Scientist: The target is small ribosomal subunit protein cS23 from Euglena myxocylindracea. Its site is a surface of strands and adjoining loops, and the binder is an antibody Fv.

Target sequence: MQKFVWKVVCLENKIAICLDQQLADKTSPVTEYFFWPQSDAWDELNKLLESKPWITLSNRIFVLNILTDLINYWDEKKSFDQSDWPLLKEKFPDVVFIYIK

Starting design: VH: EVQLVESGGGLVQPGGSLRLSCAASGFTFDLYSMNWVRQAPGKGLEWVGEIKSKPDGSTTHYAESVKGRFTISRDDSKNSLYLQMNSLKTEDTAVYYCARENYGFGNSSGSGGGFDPWGQGTTVTVSS VL: DIVMTQTPLSLSVTPGQPASISCKSSQSLEPFIGLNLLNWVLQKPGQSPQRLIYEASNRSSGVPDRFSGSGSGTDFTLKISRVEAEDVGVYYCMQSFDLPTFGQGTKLEIK

Predicted structure:
């Protein structure tokens, strides 16, 4: 069974988001990084994921719902820093948050 | 506009050293794995090595032919990629390209999209 | 290392005619069904390489639809439905399943 993980990199005044996939011992990116809020890439991401024959409708809905919740949370907070880490992990257990030192 | 510009090529004797630079612009450099690819005169393309993105730990990997002699580094604050070449051999004579690892459709990154863009190349000649 | 073998190594094509290039890998490039980590790269005379095709069949932005990629696993094909003068150059396949390796290249010329 495939596992999909959103990877979120916290940048100045924006986040960079990409989707990774895992199968057994392999990890491969599914999407490029897109930047929120600089571009509304939701429709493009939906079309991109739909174009991937190994991604089921059920998987696509699952990952896009997480993305929607993440974007809404970002729009409320306007920043993700290291002090937010415990709450972010609790709210988004299926998302990997990366901060750059 | 996404651009990569290599520099630092030149003529060097066997056993010598040379440092190549690649200046990047038009994209968030930190988020991309970067690669060096070379092309000997009249020959095909040969991958030299990679350095992973900052989120992926900036780890490096090298082709066996250069391992131990070449070192790839990056300075994310300067949007710059480097190739330090030591103990140069005549067979290292080539045009050296930097390339951004990409994923393709739309604004892509990652291993599945190959290399896009490529720089214009810088020439290294190793000769007595 | 994954060995990439291209055939033919050279093509002479009359403008308007099709062209086909084969690329075979020494091991499967398909980690998931439908995902093939195979790329096609074109180097026009006097220019740096440019990406044509990624994931075996996806055209890079700006690449005309007369270029198409197909194949899976270990066998891949690049087709040009109607060769034009601007298509001259050397075509390489490249795998990105592991540490990247290139095919030998196929030189396309107009006769």
């Amino acid at each position: 069974m495939q596992k999909f993980v959103w990877k979120v990199v916290c940048l100045e005044n924006k986040i960079a988001i990409c989707l990774d996939q895992q199968l057994a011992d392999k990890t491969s990116p599914v999407t490029e990084y897109f930047f929120w809020p600089q571009s509304d890439a939701w429709d493009e991401l939906n079309k991109l994921l739909e174009s991937k024959p190994w991604i089921t409708l059920s998987n696509r809905i699952f990952v896009l719902n997480i993305l929607t919740d993440l974007i809404n949370y970002w729009d409320e907070k306007k920043s993700f820093d290291q002090s937010d880490w415990p709450l972010l992990k609790e709210k988004f257990p299926d998302v990997v948050f990366i901060y750059i030192k | 506009e996404v651009q990569l510009v290599e520099s630092g090529g030149g003529l060097v004797q066997p056993g010598g050293s040379l440092r190549l630079s690649c200046a990047a612009s038009g994209f968030t450099f930190d988020l991309y794995s970067m690669n060096w690819v070379r092309q000997a005169p009249g020959k095909g393309l040969e991958w030299v090595g990679e350095i992973k993105s900052k989120p992926d730990g900036s780890t490096t990997h090298y082709a066996e032919s250069v391992k131990g002699r070449f070192t790839i580094s990056r300075d994310d604050s300067k949007n710059s990629l480097y190739l330090q070449m030591n103990s140069l051999k005549t067979e290292d004579t080539a045009v050296y390209y930097c390339a951004r690892e990409n994923y393709g459709f739309g604004n892509s990154s990652g291993s599945g999209g190959g290399f896009d863009p490529w720089g214009q190349g810088t020439t290294v000649t190793v000769s007595s | 290392d994954i060995v990439m073998t291209q055939t033919p190594l050279s093509l002479s094509v009359t403008p308007g005619q099709p062209a086909s290039i084969s690329c075979k890998s020494s091991q499967s490039l398909e980690p998931f069904i439908g995902l093939n980590l195979l790329n096609w790269v074109l180097q026009k005379p006097g220019q740096s390489p440019q990406r044509l095709i990624y994931e075996a069949s996806n055209r890079s932005s700006g690449v005309p639809d007369r270029f198409s990629g197909s194949g899976s696993g270990t066998d891949f094909t690049l087709k040009i439905s109607r060769v034009e003068a601007e298509d001259v150059g050397v075509y390489y396949c490249m795998q990105s399943f592991d540490l990247p390796t290139f095919g030998q290249g196929t030189k396309l010329e107009i006769k």

Colleague: Every structure and binding outcome here is predicted rather than measured. H: and L: mark the binder's heavy and light chains, numbered sequentially, and unprefixed residues are the target's. Initially, H:Leu31, H:Pro55 and L:Phe32 cover partly hydrophobic patches, while H:Asp56 and L:Glu55 form salt bridges with Lys7 and Lys52, respectively.

Scientist: Characterise the binding outcome of H:S109N with L:I33S. H:Ser109, in CDR-H3, has no steady contact, and L:Ile33, in CDR-L1, grazes Trp54.

Colleague: Predicted binding is unchanged, so the starting design remains the current lead. Neither new residue adds a contact. The pose shifts, bringing H:Phe105 against Gln21 and the Pro29 backbone, without evident benefit.

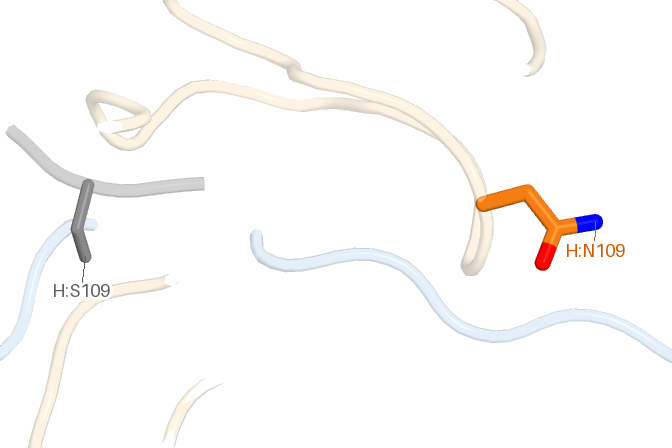
H:S109N, with the old binder laid onto the new pose, the old side chain gray and the new orange; target residues, otherwise blue, are too distant to be drawn. These views use one predicted model apiece and draw its polar contacts as dashes; the text follows the consensus of the predictions, so the two can differ.

Scientist: Would H:P55A with H:S109P help or hurt? H:Pro55, in CDR-H2, rests on Val9 and Ile98, while H:Ser109 is free.

Colleague: Neither, really, in the prediction. The smaller alanine keeps Ile98 but loses Val9, and the new proline only brushes Lys26. Gains elsewhere, such as H:Leu31 reaching Ala16, may compensate.

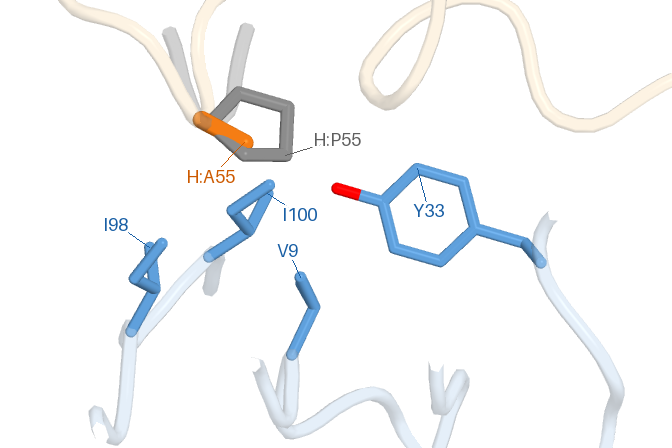
H:P55A with target Val9, Tyr33, Ile98 and Ile100.

Scientist: Is the variant with H:F105G and L:F32Y a weaker or stronger partner? H:Phe105, in CDR-H3, holds nothing steadily; L:Phe32, in CDR-L1, lies against Gln21, Gln22, Leu23 and Trp54.

Colleague: Stronger, the prediction suggests, and it becomes the current lead. The tyrosine occupies the same patch, adding Gln2 and a hydrogen bond to the Gln22 backbone. The glycine sits lightly near Lys7 and Asp20, while H:Asn107 and H:Ser108 hydrogen-bond to Thr27. Shedding a ring may let CDR-H3 settle closer, but either mutation could be responsible.

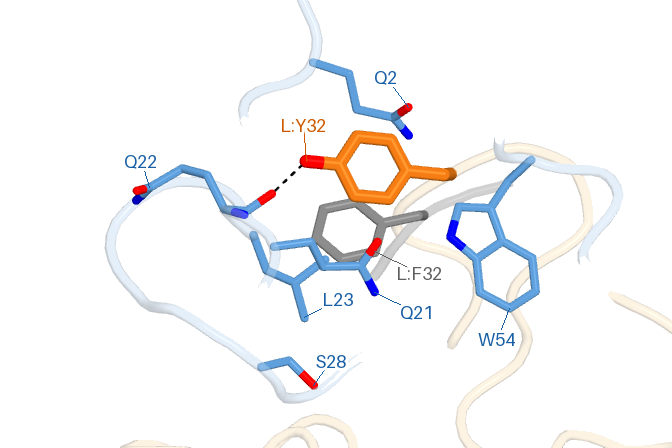
L:F32Y with target Gln2, Gln21, Gln22, Leu23 and Trp54.

Scientist: Would H:N102P with H:Y103G make the binder better? In CDR-H3, H:Asn102 lacks a steady partner, and H:Tyr103 covers Pro29, Thr31 and Glu32.

Colleague: Probably not; modelled binding looks unchanged. The pose shifts, and the glycine stretch hydrogen-bonds through its backbone to Glu32 and Tyr33. The bonds from H:Asn107 and H:Ser108 to Thr27 disappear, perhaps cancelling that gain.

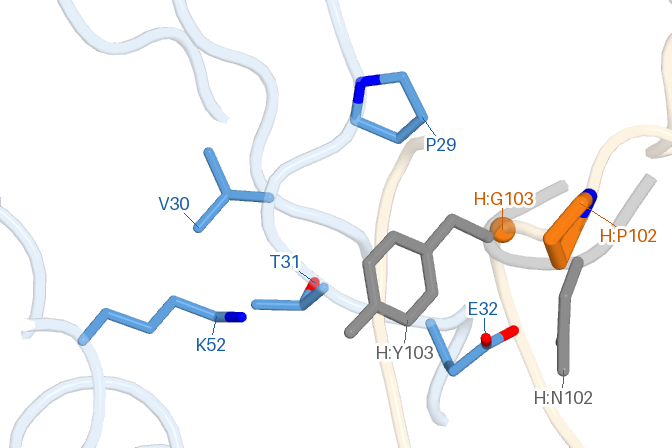
H:N102P and H:Y103G with target Pro29, Thr31 and Glu32.

Scientist: Does H:T28Y with H:Y103G compromise binding relative to the current lead? H:Thr28, in CDR-H1, skims Phe35, and H:Tyr103 still covers Pro29, Thr31 and Glu32.

Colleague: No, it is predicted to match it. H:Tyr28 meets Phe35 and hydrogen-bonds to Lys14, while the glycine retains only faint contact. Packing gained in one loop may offset packing lost in another.

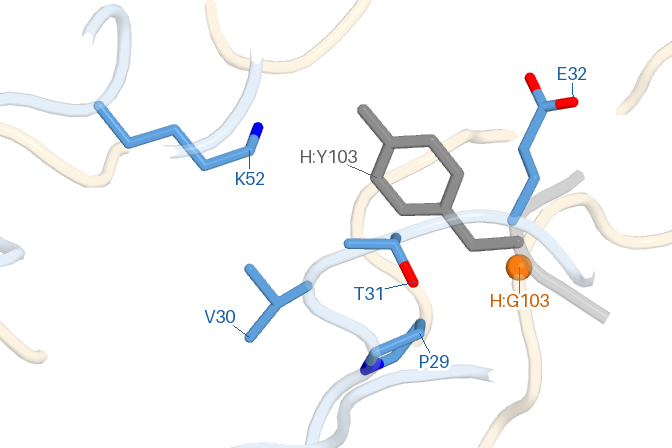
H:Y103G with target Pro29, Val30, Thr31, Glu32 and Lys52.

Scientist: What verdict would you give H:K54I with H:Y103G? Besides removing that same ring, this replaces a CDR-H2 lysine that leans on Ile100 and hydrogen-bonds to its backbone.

Colleague: Neutral; computed binding is flat. Isoleucine keeps the packing without the bond, suggesting that bond is dispensable. H:Gly104 gains backbone bonds to Lys7 and Thr31, which may make up for the ring.

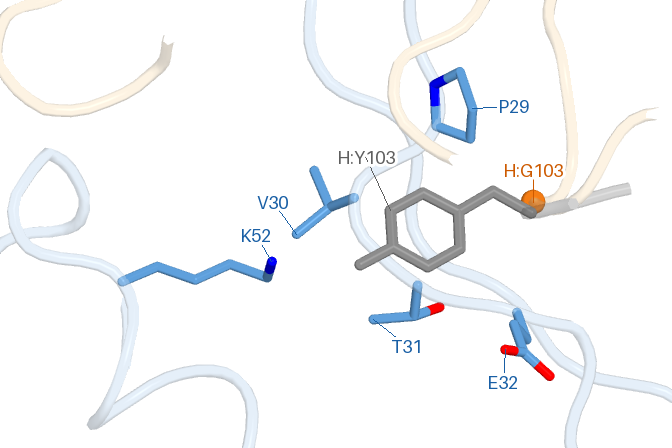
H:Y103G beside target Pro29 through Glu32.

Scientist: Characterise the outcome of H:L31T with L:L35T. H:Leu31, in CDR-H1, nestles against Val9, Tyr33 and Phe35, and L:Leu35, in CDR-L1, against Trp54.

Colleague: Severely impaired binding is predicted. The binder cannot be placed reliably, so there are no new contacts to interpret. Threonine is shorter and more polar than leucine and probably serves hydrophobic patches poorly, though either mutation could dominate.

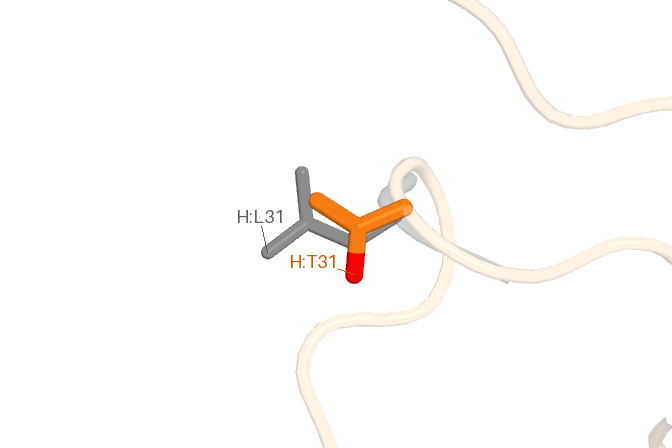
H:L31T, with the old binder laid onto the new pose and no target residue near enough to draw.

Scientist: Would H:N107L with L:L35F help or hurt? H:Asn107, in CDR-H3, hydrogen-bonds to Thr27, and L:Leu35 contacts Trp54.

Colleague: Neither, as modelled. In a shifted pose, the new leucine finds Phe34 and Glu44, and the phenylalanine spans Trp54 and Gln21. Losing the Thr27 bonds and the contact between H:Leu31 and Val9 may balance this.

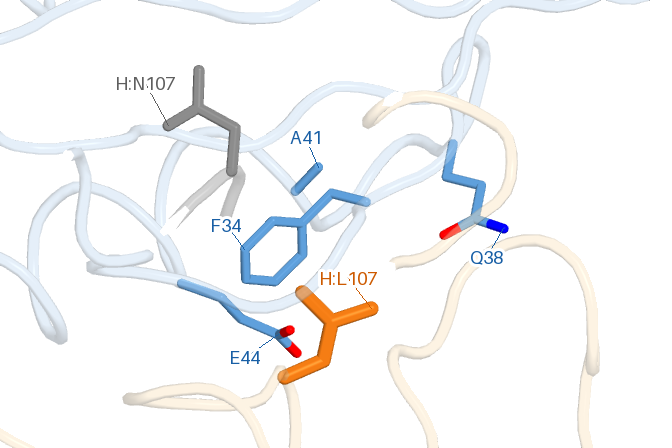
H:N107L with target Phe34, Gln38, Ala41 and Glu44, the old binder laid onto the new pose.

Scientist: Is the variant with H:Y103N and H:S111V weaker or stronger? Both CDR-H3 residues rest on Pro29, and the tyrosine also on Thr31 and Glu32.

Colleague: Probably weaker, though the prediction leaves doubt. Asparagine keeps only Pro29, and valine makes no lasting contact. Thinner coverage of this stretch may outweigh a new bond from H:Asn102 to Glu32.

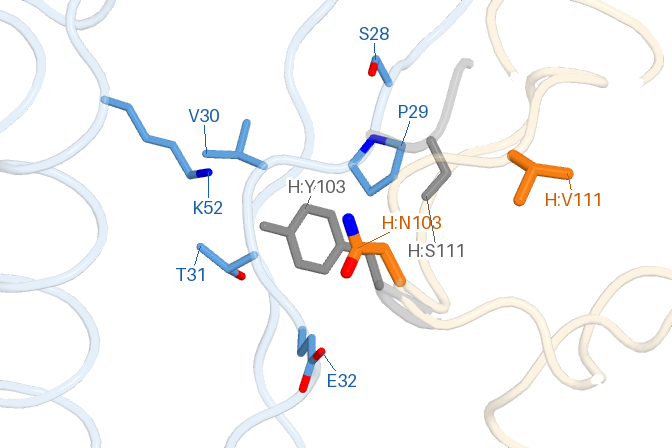
H:Y103N and H:S111V with target Ser28, Pro29, Thr31 and Glu32.

Scientist: Would H:T28Y, H:Y103F, L:E30Q and L:Y32F make the binder better? H:Thr28 skims Phe35, and H:Tyr103 covers the Pro29 stretch. In CDR-L1, L:Glu30 is unengaged, while L:Tyr32 meets Gln2, Gln21, Leu23 and Trp54 and bonds to Gln22.

Colleague: Probably not; predicted binding looks the same. Both phenylalanines preserve the ring packing, and the glutamine stays unengaged. H:Tyr28 engages Leu11, Lys14 and Phe35, possibly offsetting lost hydrogen bonds to Gln22 and Thr27.

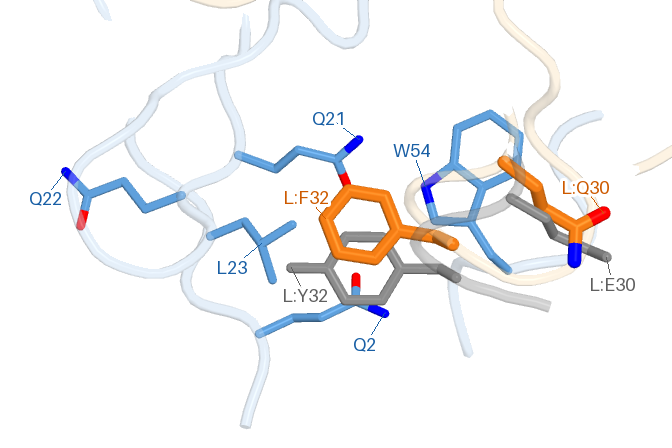
L:Y32F and L:E30Q with target Gln2, Gln21, Gln22, Leu23 and Trp54.

Scientist: Does combining H:T28Y, H:G114Y, L:I33P and L:F97D compromise binding? H:Thr28 skims Phe35, and L:Ile33 brushes Pro53 and Trp54. Neither H:Gly114 in CDR-H3 nor L:Phe97 in CDR-L3 has a steady contact.

Colleague: No, it's a predicted improvement, and all four enter the current lead. L:Asp97 makes a salt bridge and a backbone hydrogen bond with Lys26, and H:Tyr114 bonds to Glu32. H:Tyr28 meets Leu11 and Phe35 and bonds to Lys14, while L:Pro33 just grazes Trp54. Giving the target's charged residues partners plausibly helps, but no single mutation can take the credit.

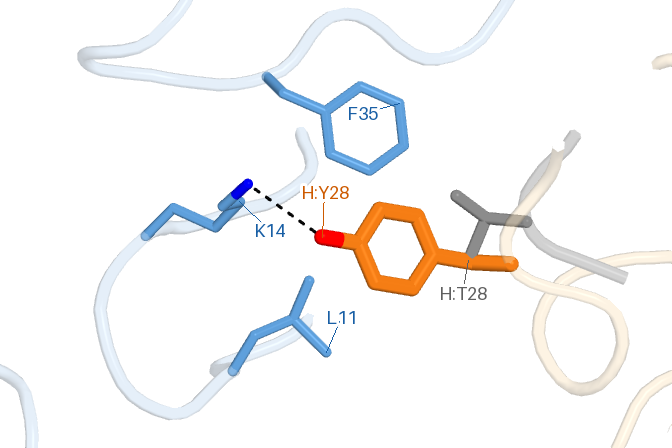
H:T28Y with target Leu11, Lys14 and Phe35.

Scientist: What verdict would you give H:Y114A with L:Y32F? H:Tyr114 has that Glu32 bond, and L:Tyr32 now lies against Gln2, Leu23 and Trp54.

Colleague: Neutral; expected binding is flat. Alanine loses Glu32, while phenylalanine keeps the ring's contacts and adds Gln21. Neither hydroxyl seems essential here, although a new salt bridge from H:Asp30 to Lys101 could mask a cost.

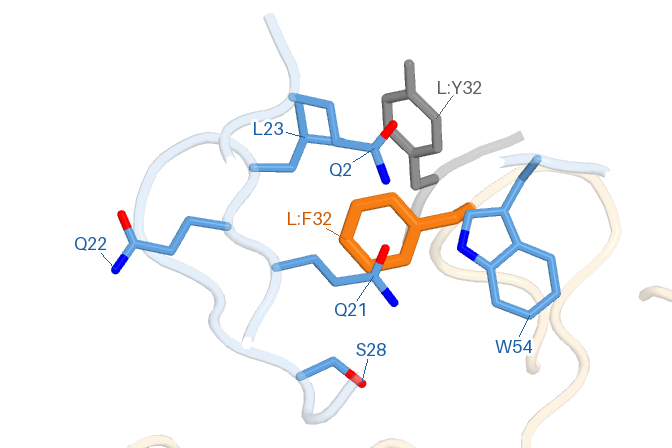
L:Y32F with target Gln2, Gln21, Leu23 and Trp54.

Scientist: Characterise the outcome of H:K54I, H:Y103G, H:S111D and L:P31L. H:Lys54 contacts Ile100, H:Tyr103 covers the Pro29 stretch, H:Ser111 brushes Thr27 through Pro29, and L:Pro31, in CDR-L1, rests on Leu23.

Colleague: Computed binding is unchanged. Isoleucine, aspartate and leucine reproduce their predecessors' contacts, which may explain the tolerance. Glycine again gives up the ring's packing without an evident net penalty.

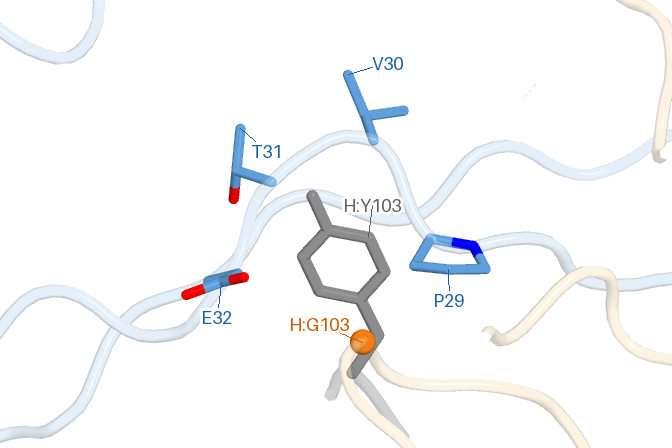
H:Y103G with target Pro29, Val30, Thr31 and Glu32.

Scientist: Would H:N102P with H:Y103G help or hurt on this lead? H:Asn102 now grazes Glu32, and H:Tyr103 covers Pro29, Thr31 and Glu32.

Colleague: Help, according to the prediction, and both join the current lead. Proline settles against Glu32, glycine makes only light contact, and H:Tyr32 gains a hydrogen bond to Glu32. A rigid residue beside a flexible one may reshape the loop to fit. The same pair is neutral on the earlier lead, so its value apparently depends on the surrounding sequence.

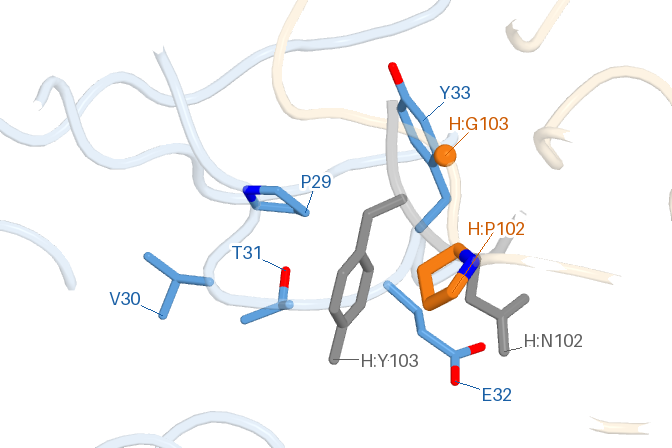
H:N102P and H:Y103G with target Pro29 through Tyr33.

Scientist: Is the variant with H:G105F and L:Y32F weaker or stronger? The H:Gly105 backbone hydrogen-bonds to Asp20, and L:Tyr32 contacts Gln2 and Trp54.

Colleague: Much weaker, as predicted. H:Phe105 lodges among Lys7, Asp20, Thr27 and Val96, and its backbone bonds to Thr27 instead. L:Phe32 keeps its patch, while H:Tyr32 loses its Glu32 bond. Bulk beside the charged pair may be costly despite the added contacts. L:Y32F also appears in neutral variants, which fits that reading, but neither mutation is tested alone.

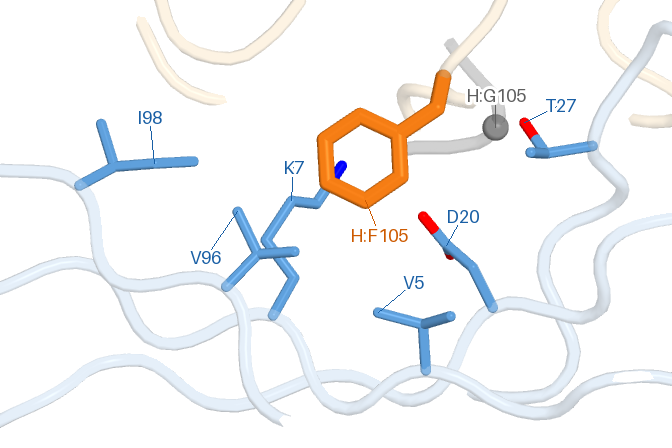
H:G105F with target Lys7, Asp20, Thr27 and Val96, the old binder laid onto the new pose.

Scientist: Would H:G103Y with L:D97W make the binder better? H:Gly103 skims Pro29, Thr31 and Tyr33, and L:Asp97 pairs with Lys26.

Colleague: Probably not; modelled binding looks worse. Tyrosine regains its packing and bonds to Lys52, but H:Tyr32 loses its Glu32 bond. Tryptophan lies against Lys26 and keeps the backbone bond, without the salt bridge. The extra aromatic surface apparently fails to repay those polar losses.

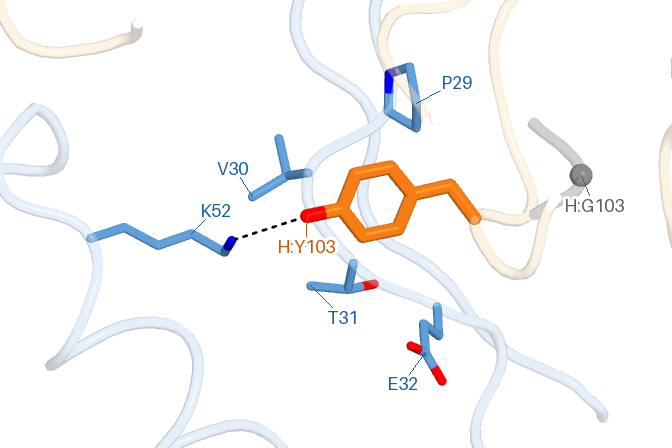
H:G103Y with target Pro29, Thr31, Glu32 and Lys52, the old binder laid onto the new pose.

Scientist: Does combining H:D56Q, L:G34Y, L:E55Y and L:D97W compromise binding? H:Asp56 in CDR-H2, L:Glu55 in CDR-L2 and L:Asp97 pair with Lys7, Lys52 and Lys26, respectively. L:Glu55 also contacts Trp54, and L:Gly34, in CDR-L1, brushes Pro53 and Trp54.

Colleague: Yes, it compromises predicted binding. Glutamine has no steady partner, L:Tyr55 bonds to the Pro29 backbone, L:Tyr34 covers Pro53 and Trp54, and tryptophan meets Leu23 and Lys26. Losing those salt bridges is the likely cost, even though L:Asp98 picks up Lys26.

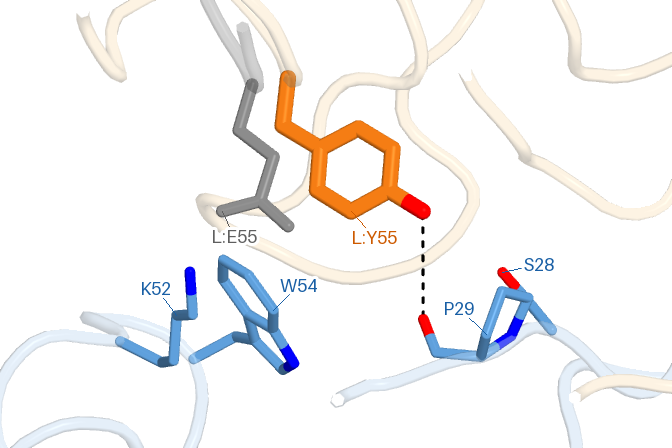
L:E55Y with target Ser28, Pro29, Lys52 and Trp54.

Scientist: What verdict would you give H:D56E with L:P31F? H:Asp56 pairs with Lys7, and L:Pro31 rests on Leu23.

Colleague: Favourable; predicted binding goes up, and this becomes the current lead. Glutamate keeps the salt bridge, though it approaches the like-charged Asp20. Phenylalanine spreads across Gln21 through Leu23 and Lys26 through Ser28, and L:Tyr32 gains a bond to the Lys3 backbone. Broader coverage of these strands could explain the gain, but the mutations are not separated.

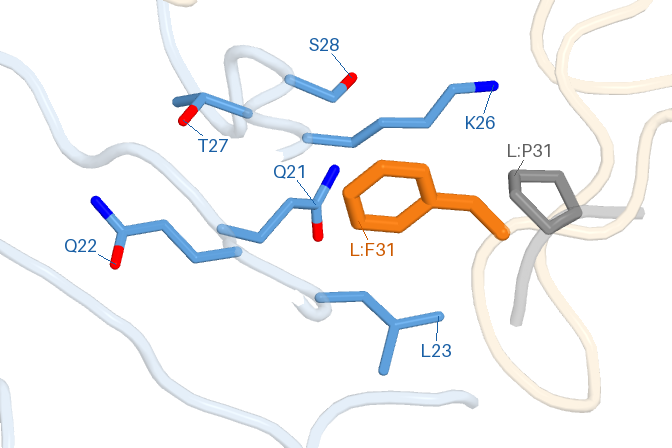
L:P31F with target Gln21, Gln22, Leu23, Lys26, Thr27 and Ser28.

Scientist: Characterise the outcome of H:L31M with L:L37S. H:Leu31 sits against Ala16, Tyr33 and Phe35, and L:Leu37, in CDR-L1, grazes Ser28.

Colleague: Predicted binding is greatly impaired. Methionine reaches Val9, Leu11, Tyr33 and Phe35, serine has no steady contact, and the pose shifts, with H:Tyr32 losing Glu32. The contacts alone don't explain so large a drop; either leucine may help position the loops.

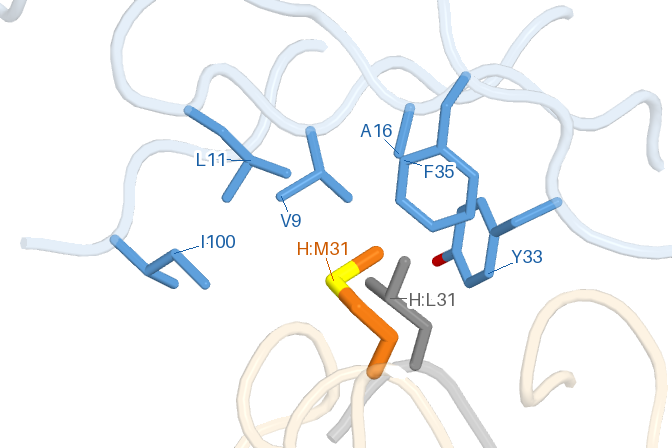
H:L31M with target Val9, Leu11, Ala16, Tyr33 and Phe35.

Scientist: Which design comes out best overall?

Colleague: The one carrying H:T28Y, H:D56E, H:N102P, H:Y103G, H:F105G, H:G114Y, L:P31F, L:F32Y, L:I33P and L:F97D. It is predicted to bind far better than the start, with a confidently modelled interface.

Final design: VH: EVQLVESGGGLVQPGGSLRLSCAASGFYFDLYSMNWVRQAPGKGLEWVGEIKSKPEGSTTHYAESVKGRFTISRDDSKNSLYLQMNSLKTEDTAVYYCAREPGGGGNSSGSGGYFDPWGQGTTVTVSS VL: DIVMTQTPLSLSVTPGQPASISCKSSQSLEFYPGLNLLNWVLQKPGQSPQRLIYEASNRSSGVPDRFSGSGSGTDFTLKISRVEAEDVGVYYCMQSDDLPTFGQGTKLEIK

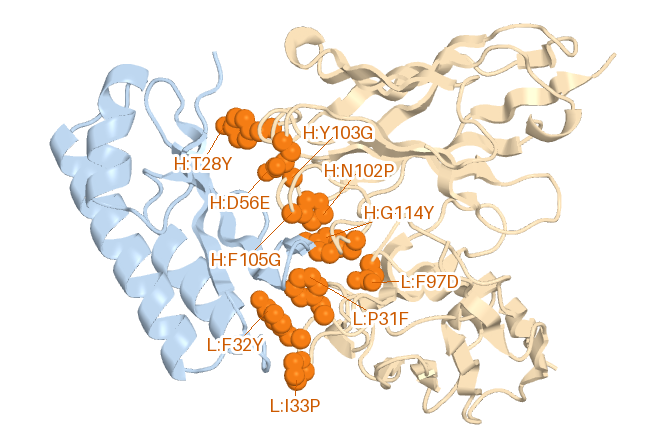
The whole final complex, with the target pale blue, the binder pale orange and side chains that differ from the start as orange spheres.

Scientist: So what does this target want from a binder?

Colleague: The predictions favour hydrophobic coverage from both chains. On the heavy side, H:Leu31 lies against Ala16, Tyr33 and Phe35, with H:Tyr28 also on Phe35 and H:Pro55 on Val9, Ile98 and Ile100. On the light side, aromatic rings at L:31 and L:32 cover the region around Leu23, and L:Leu35 meets Trp54.

They also favour acidic side chains at H:56, L:55 and L:97, facing Lys7, Lys52 and Lys26. In CDR-H3, they prefer glycine at H:105, whose backbone reaches Asp20, and, in the later background, proline and glycine at H:102 and H:103, near Glu32. H:54, H:109 and H:114 appear more tolerant.

They argue against trading the acids for neutral or aromatic residues, restoring bulk at H:105, or replacing H:Leu31 along with L:Leu35 or L:Leu37. Because the mutations come in groups, these preferences are firmer for combinations than for single positions.